# A helical minibinder against a 4VR domain protein

The binder covers a patch of helices, an exposed strand edge and neighbouring loops on a 4-vinyl reductase 4VR domain-containing protein from Chloroflexota. Methionines and tyrosines make up the middle of this surface, with charged residues around the rim.

Target sequence: MAQFIAYDPNVEVSGAVILAAIAHLKAEIVPLLEKHEIFDVQPDKWYPLQSFLNVLKSINDGWSFGSSAVDLMSIGMQIPENAMWPPNVDSVGTALGSIDTAYHINHRGGEIGHYHIEFAEPHHIRMVCENPYPSDFDYGIIYRTVKKFAHKGQTFQVQRADSPSRLKGDDMCIYDIFFAD

Starting binder, 68 residues: MKTKDEKILEKLKRMFKRVREQFKKYREAYKKNGGKAEEVKRLKREAYQSKLETYSMVVDFQKELEKR

Computed backbone of the complex, before any changes:
Amino acid sequence: MAQFIAYDPNVEVSGAVILAAIAHLKAEIVPLLEKHEIFDVQPDKWYPLQSFLNVLKSINDGWSFGSSAVDLMSIGMQIPENAMWPPNVDSVGTALGSIDTAYHINHRGGEIGHYHIEFAEPHHIRMVCENPYPSDFDYGIIYRTVKKFAHKGQTFQVQRADSPSRLKGDDMCIYDIFFAD
Amino acid sequence: MKTKDEKILEKLKRMFKRVREQFKKYREAYKKNGGKAEEVKRLKREAYQSKLETYSMVVDFQKELEKR
Repeated sequence: MAQFIAYDPNVEVSGAVILAAIAHLKAEIVPLLEKHEIFDVQPDKWYPLQSFLNVLKSINDGWSFGSSAVDLMSIGMQIPENAMWPPNVDSVGTALGSIDTAYHINHRGGEIGHYHIEFAEPHHIRMVCENPYPSDFDYGIIYRTVKKFAHKGQTFQVQRADSPSRLKGDDMCIYDIFFAD
Repeated sequence: MKTKDEKILEKLKRMFKRVREQFKKYREAYKKNGGKAEEVKRLKREAYQSKLETYSMVVDFQKELEKR
């Protein structure tokens, strides 16, 4: 399945997700949102998922914000940074495990895929992600989630598998998180 | 805040430069040896890890500035 194409044209995404992703772009994102018919984003309103995916596609394709530091990985990192994490989420494993639940809470109207932990071991967690969001966006979400919940100074890597990959038209991406200690 | 912020920005500049150099090295190795070579896979992993670390540090800095 291709990146940037909603599985169901009637799926909507919450304004809370859109705002979390774009907060750091302030007024610079507004022309791009309006180009794709997203107006007056409010956290308690719902917007066509395909419209938001088109915004992400435009960023992927080189939409200019006047800063070269903006790309889909950095936008993905804003999601866990700006999310409201429940107090019972207090470890990398529980945080990564909660992504799929938050994903489904913030989307409605049809099939949206998933963010699943395949396994979690003391030094290695594997995530299998099958969804219409861009692979680089998910990479940023996963990396920043691990960073946020890892112990201070803990060394880790997040490696994306070459295959299967949504970058190559496959149905899923695999992200392996490795902890040195 | 002339020295602390300037030190962070200089570090970020070096990190972005390193990312660019690592992706250049990866792409050159890919062109020469193909994507299945273990050296090319290693260079790819290193380049992407550095990019993620760099963008994550940008997020840290942005959040710190917002607190002021």

The starting design meets the target through its second helix, from K44 to K63. Each mutant makes one change to the incumbent, the best design so far, and is compared with it. Every structure and binding outcome here comes from computation, and nothing has been measured.

## The middle of helix 2 and a site on helix 1

L52D changes a binder leucine that nestles among target M73, M77, Y139 and Y143. The mutant is a far poorer predicted binder, and the starting design remains the incumbent. No reliable bound arrangement emerges. Aspartate is shorter than leucine, and burying its charge among these side chains probably costs hydration with little in return.

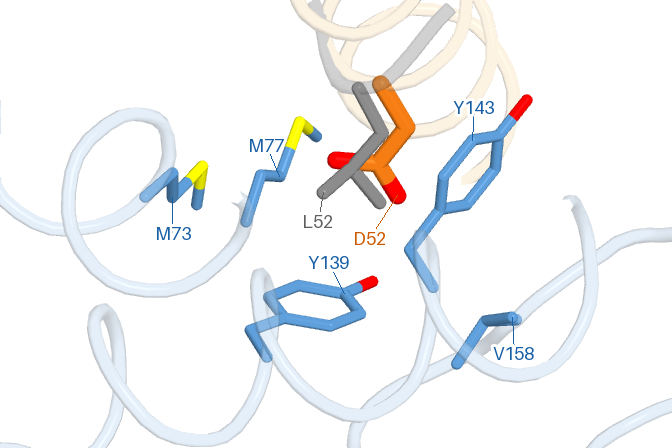
L52D overlaid on the incumbent's pose beside target M73, M77, Y139 and Y143, with the old side chain gray, the new one orange and target residues blue. Dashes in these pictures mark polar contacts in a single prediction; some don't hold up in repeat predictions, and the text doesn't count them.

M15R replaces a methionine on binder helix 1 that has no consistent contact with the target. The change is predicted to be advantageous, and this mutant becomes the incumbent. R15 makes no lasting contact either, and binder K63 loses its hydrogen bond to target N82. The contacts do not explain the gain.

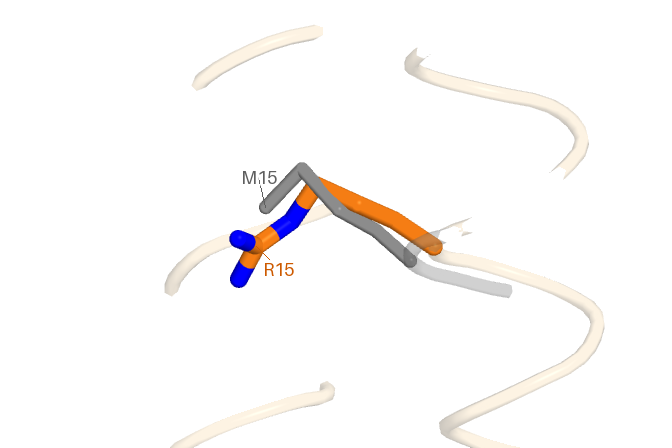
M15R, with no target residue near enough to draw.

S56W alters a binder serine that lies against target M77 and Y143 and hydrogen bonds with target R144, including through backbone. The change is predicted to be severely damaging and is dropped. The model cannot place this mutant with confidence. The site likely has room for little more than serine, and tryptophan also gives up the hydroxyl.

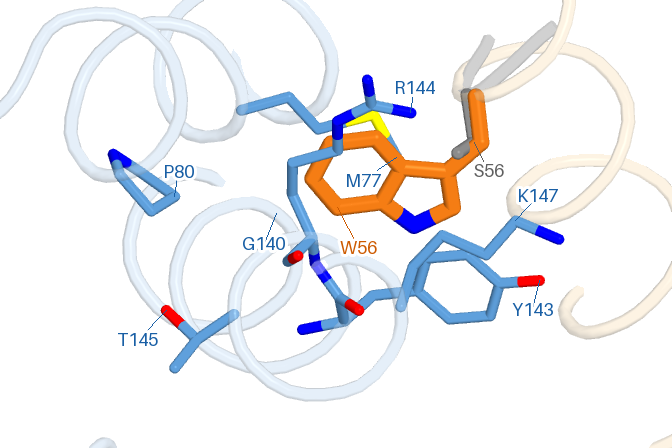
S56W overlaid on the incumbent's pose, near target M77, Y143, R144 and K147.

## Beside target S74 and R144

In the incumbent, binder Y55 spreads across target A69, D71, S74 and M77. Y55N is a much poorer predicted binder and is set aside. Asparagine retains only the contact with M77, which suggests that a small amide cannot cover the surface the ring does.

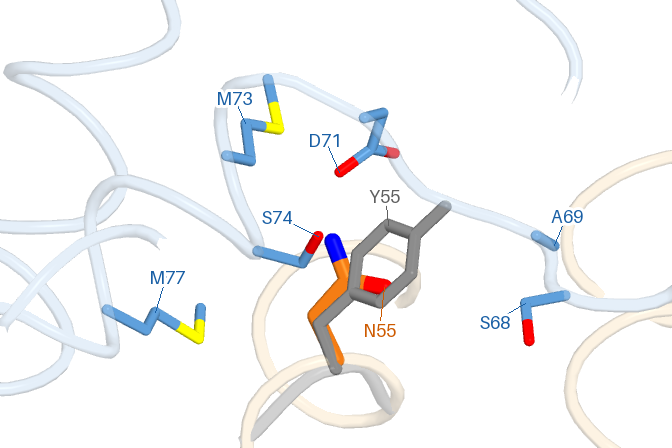
Y55N with target A69, D71, S74 and M77.

D60W changes the binder aspartate that forms a salt bridge with target R144. It is predicted to be highly damaging, so D60 stays. The mutant has no dependable pose. Tryptophan can stack against arginine in some settings, but here the negative charge appears to be what matters.

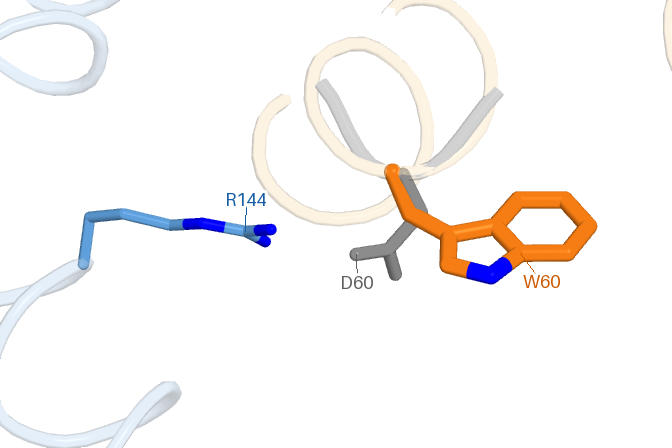
D60W overlaid on the incumbent's pose, next to target R144.

Y55P returns to the binder tyrosine lying over target A69, D71, S74 and M77. The result is a far poorer predicted binder, and the incumbent stands. Its placement on the target is uncertain. Proline removes the aromatic surface and lacks the backbone NH that a helix needs, so it may also distort helix 2.

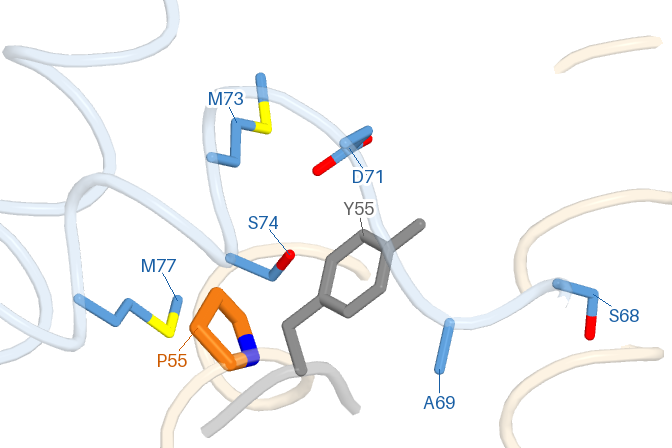
Y55P overlaid on the incumbent's pose, among target A69, D71, S74 and M77.

## The strand edge and target D71

Binder Q49 hydrogen bonds to the backbone of target F156 and V158 and rests against target Q157. Q49E is predicted to be strongly damaging and is not kept. Glutamate still touches Q157, but the hydrogen bonds disappear and the binder shifts. A strand edge exposes both NH and carbonyl groups. Glutamine's amide can pair with both, whereas a carboxylate only accepts hydrogen bonds, which probably explains why the similar shape is not enough.

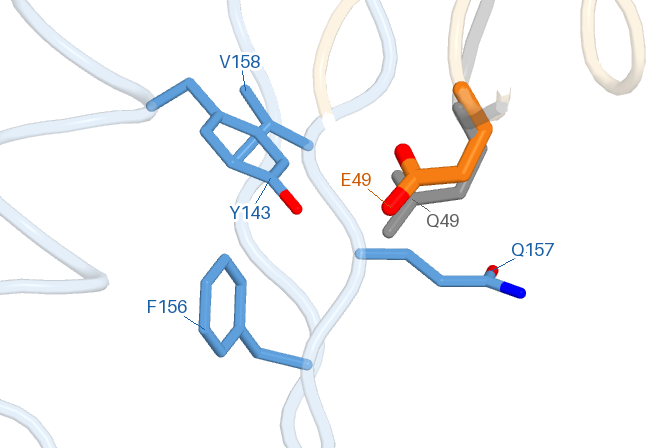
Q49E beside target F156, Q157 and V158.

K51M replaces a binder lysine that forms a salt bridge with target D71 and leans on target M73. This mutant is a much poorer predicted binder, so the lysine stays. No convincing complex is modelled. Methionine resembles the nonpolar stem of lysine but lacks its charged tip, pointing to the pairing with D71 as the important loss.

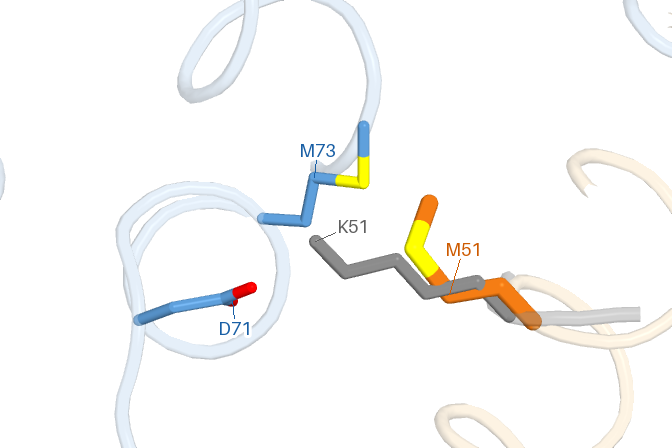
K51M overlaid on the incumbent's pose, with target D71 and M73.

Q49L puts leucine in place of the binder amide that bonds to the backbone of target F156 and V158. The change is predicted to be severely damaging and is discarded. The bound position is unresolved. Leucine cannot hydrogen bond through its side chain, and would likely leave the strand's polar groups without partners.

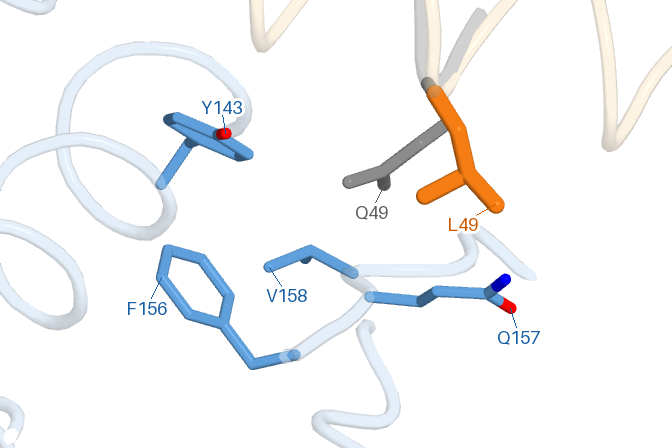
Q49L overlaid on the incumbent's pose, near target F156, Q157 and V158.

Q49Y brings an aromatic ring to the same binder site, where glutamine pairs with the strand and touches target Q157. It is a poorer predicted binder, though by less than the glutamate and leucine mutants, and Q49 is retained. Tyrosine lies against target Q157 and Q159 without the backbone hydrogen bonds. The broader contact may partly offset their loss.

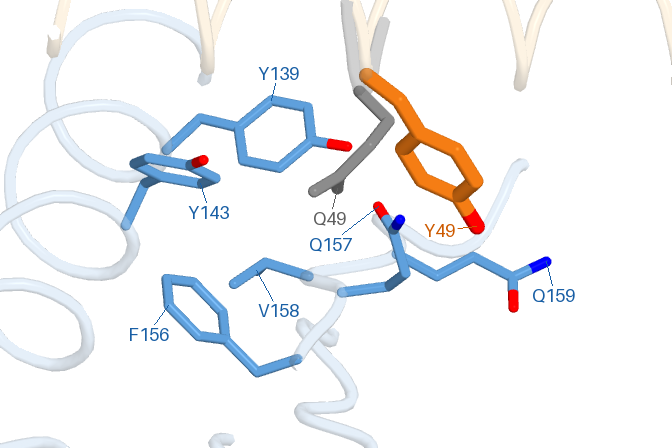
Q49Y alongside target F156, Q157, V158 and Q159.

## Around target M77

Y55H exchanges the binder ring covering target A69, D71, S74 and M77 for a smaller one. The change is predicted to be damaging, although less so than asparagine or proline, and the incumbent is unchanged. Histidine keeps all those neighbours and adds a hydrogen bond to D71. The contacts alone do not explain the decline, but a smaller, more polar ring may cover this surface less well.

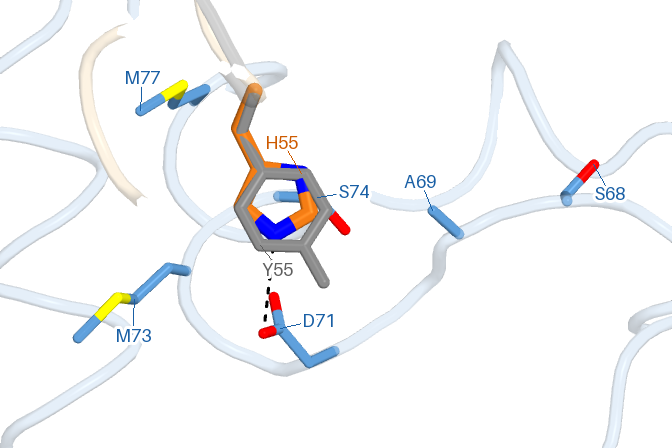
Y55H with target A69, D71, S74 and M77.

S56T adds a methyl group to the binder serine that sits against target M77 and Y143 and bonds to target R144. The mutant is a far poorer predicted binder and is dropped. The binder moves, and threonine touches target K147 in place of the former partners. Since the hydroxyl is still present, crowding or threonine's weaker preference for helices is a plausible cause. Taken with S56W, this suggests a very tight site.

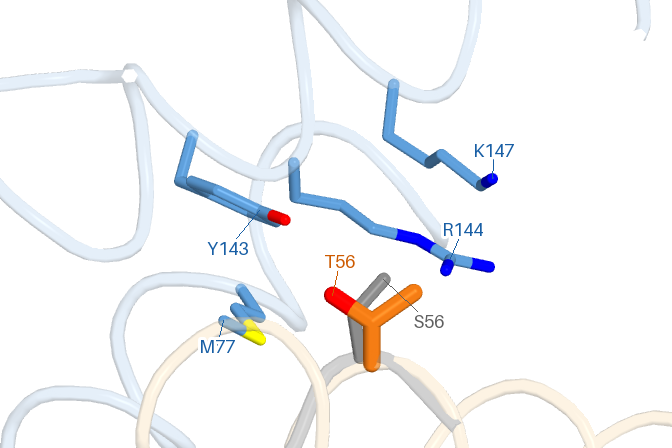
S56T near target M77, Y143, R144 and K147.

## Helix 1 and the contact face of helix 2

D5N neutralizes an aspartate near the binder's N terminus that does not consistently touch the target. The mutant is a better predicted binder and takes over as the incumbent, carrying M15R with it. N5 also stays clear of the target. An effect on the binder's own fold or charge is possible, but the contacts offer no explanation.

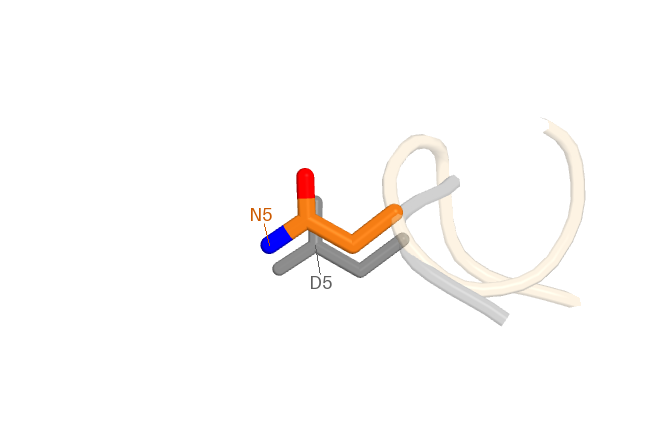
D5N, with no target residue close enough to show.

Y55H is now made in this incumbent, where the binder tyrosine touches target D71, S74 and M77. Here it is predicted to be strongly damaging, and Y55 stays. Histidine again preserves the neighbours and hydrogen bonds to D71. Farther along, binder K63 leaves target E81 and approaches the like charge of target K148. That repulsion may add to the cost of the smaller ring and account for the larger penalty in this background.

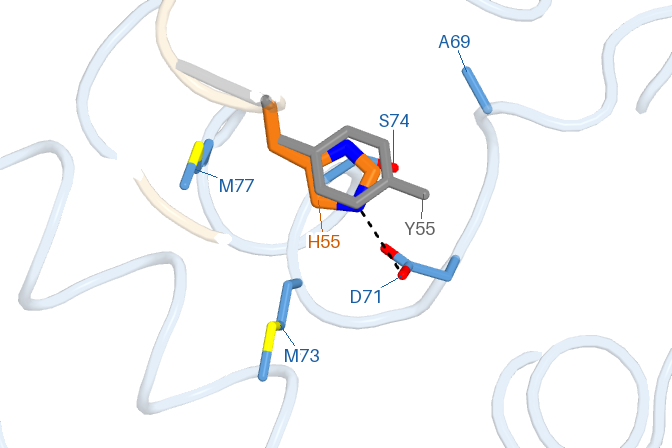
Y55H among target A69, D71, M73, S74 and M77.

R20D reverses the charge of a residue on binder helix 1 that has no persistent target partner. The change is predicted to be advantageous and joins M15R and D5N in the incumbent. D20 gains no partner of its own, so the reason is unclear. Reducing the positive charge of this lysine- and arginine-rich binder might help, although M15R helped while adding positive charge.

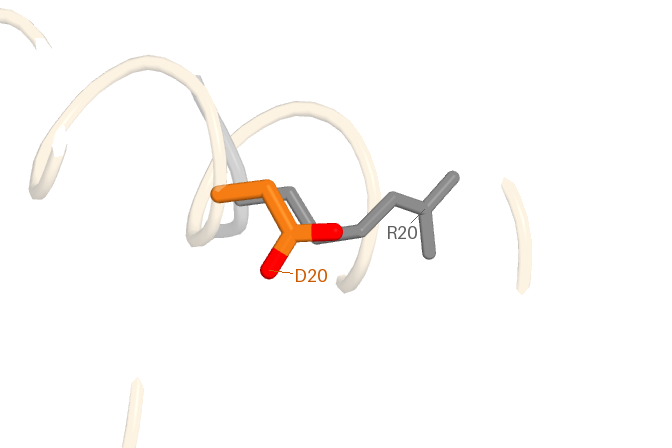
R20D, with no target residue within drawing distance.

Q49L is made again in the updated incumbent, whose glutamine still bonds to the backbone of target F156 and V158 and touches target Q157. Once more it is a much poorer predicted binder and is not carried forward. This time a pose is obtained, with leucine against Q157 and the hydrogen bonds absent. Nonpolar contact seems unable to stand in for pairing with the strand.

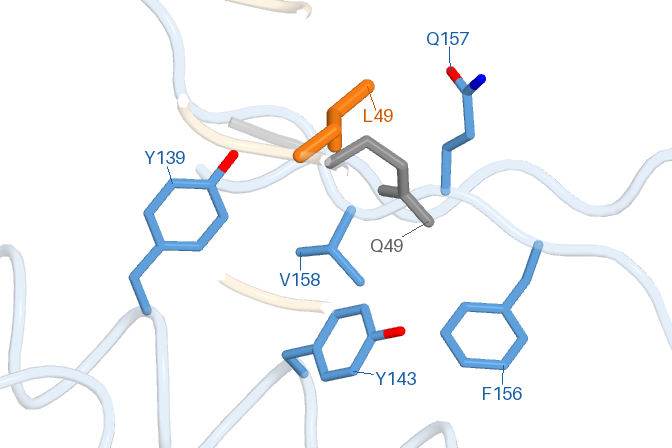
Q49L beside target F156, Q157 and V158.

## Near target E81 and R144

K63Y replaces the binder lysine that lies against target E81. The change is predicted to be highly damaging, and the lysine is kept. Tyrosine finds no stable contact. Binder Y55 also loses its contact with target A69 and a hydrogen bond it makes to target D71 in the incumbent, while binder Q62 loses one to target Q78. A flexible, positive side chain near E81 may help seat this whole stretch of helix.

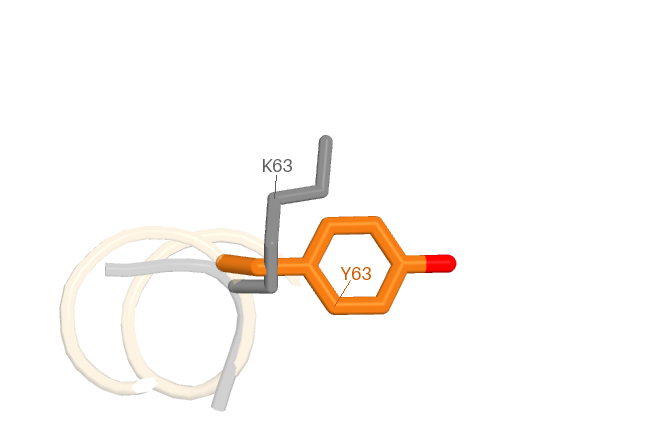
K63Y with the previous binder overlaid on the mutant's pose and no target residue near enough to draw.

D60Q substitutes a neutral amide for the binder carboxylate paired with target R144. The mutant is a far poorer predicted binder, leaving the incumbent in place. The binder adopts a different pose, in which Q60 has no regular target contact. Both replacements at this position remove the charge, supporting the inference that the salt bridge helps fix the orientation.

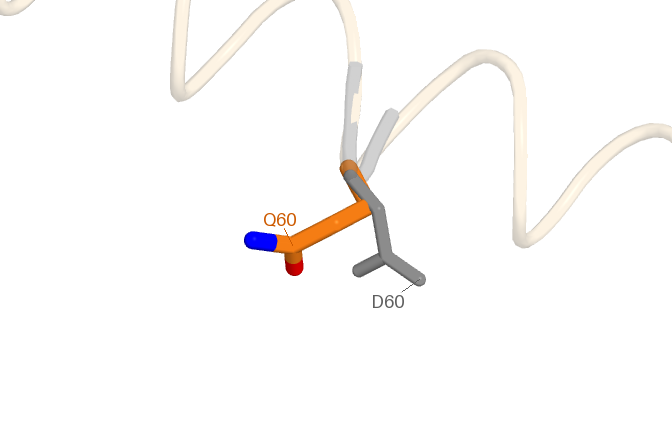
D60Q with the previous binder overlaid on the mutant's pose and no target residue close enough to show.

## What the target favors

The best design carries D5N, M15R and R20D. It is a far better predicted binder than the starting design, and its interface is modelled with confidence.

Final binder: MKTKNEKILEKLKRRFKRVDEQFKKYREAYKKNGGKAEEVKRLKREAYQSKLETYSMVVDFQKELEKR

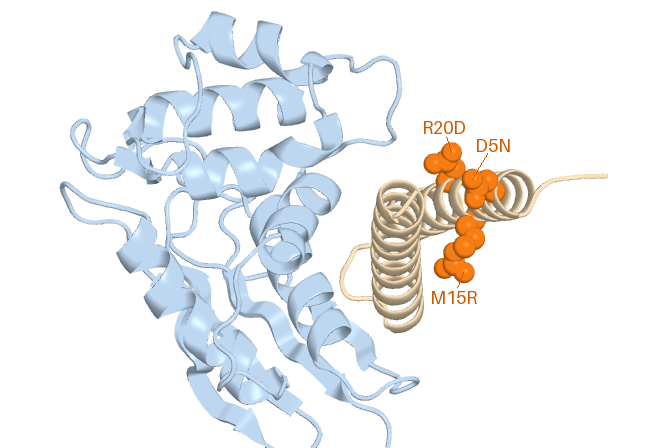
The final complex, with the target pale blue, the binder pale orange and the side chains that differ from the start as orange spheres.

All the retained changes lie on helix 1 and make no steady contact themselves, so their benefit remains unexplained. The final model shows contacts absent at the start: binder F16 and Y55 touch target A69, Y55 hydrogen bonds to target D71, and binder Q62 touches target H24 and bonds to target Q78.

The predictions favor a helix with a nonpolar centre and precisely matched polar groups around it. On the binder, position 52 suits a hydrophobic residue such as leucine, facing the target's methionines and tyrosines. Position 55 favors the large ring of tyrosine, and position 56 the small hydroxyl side chain of serine. Position 49 favors glutamine, whose amide can both donate to and accept from the target strand.

At the rim, the models favor positive binder K51 against target D71, negative binder D60 against target R144, and binder K63 beside target E81. Binder K44, R45, Y48 and V59 also contribute contacts, but were not varied.

The predictions argue against burying a charge at binder position 52, enlarging 56, shrinking the ring or introducing proline at 55, replacing the amide at 49, and removing the charges at 51, 60 or 63. They favor preserving this face of helix 2 and seeking gains at positions away from the target.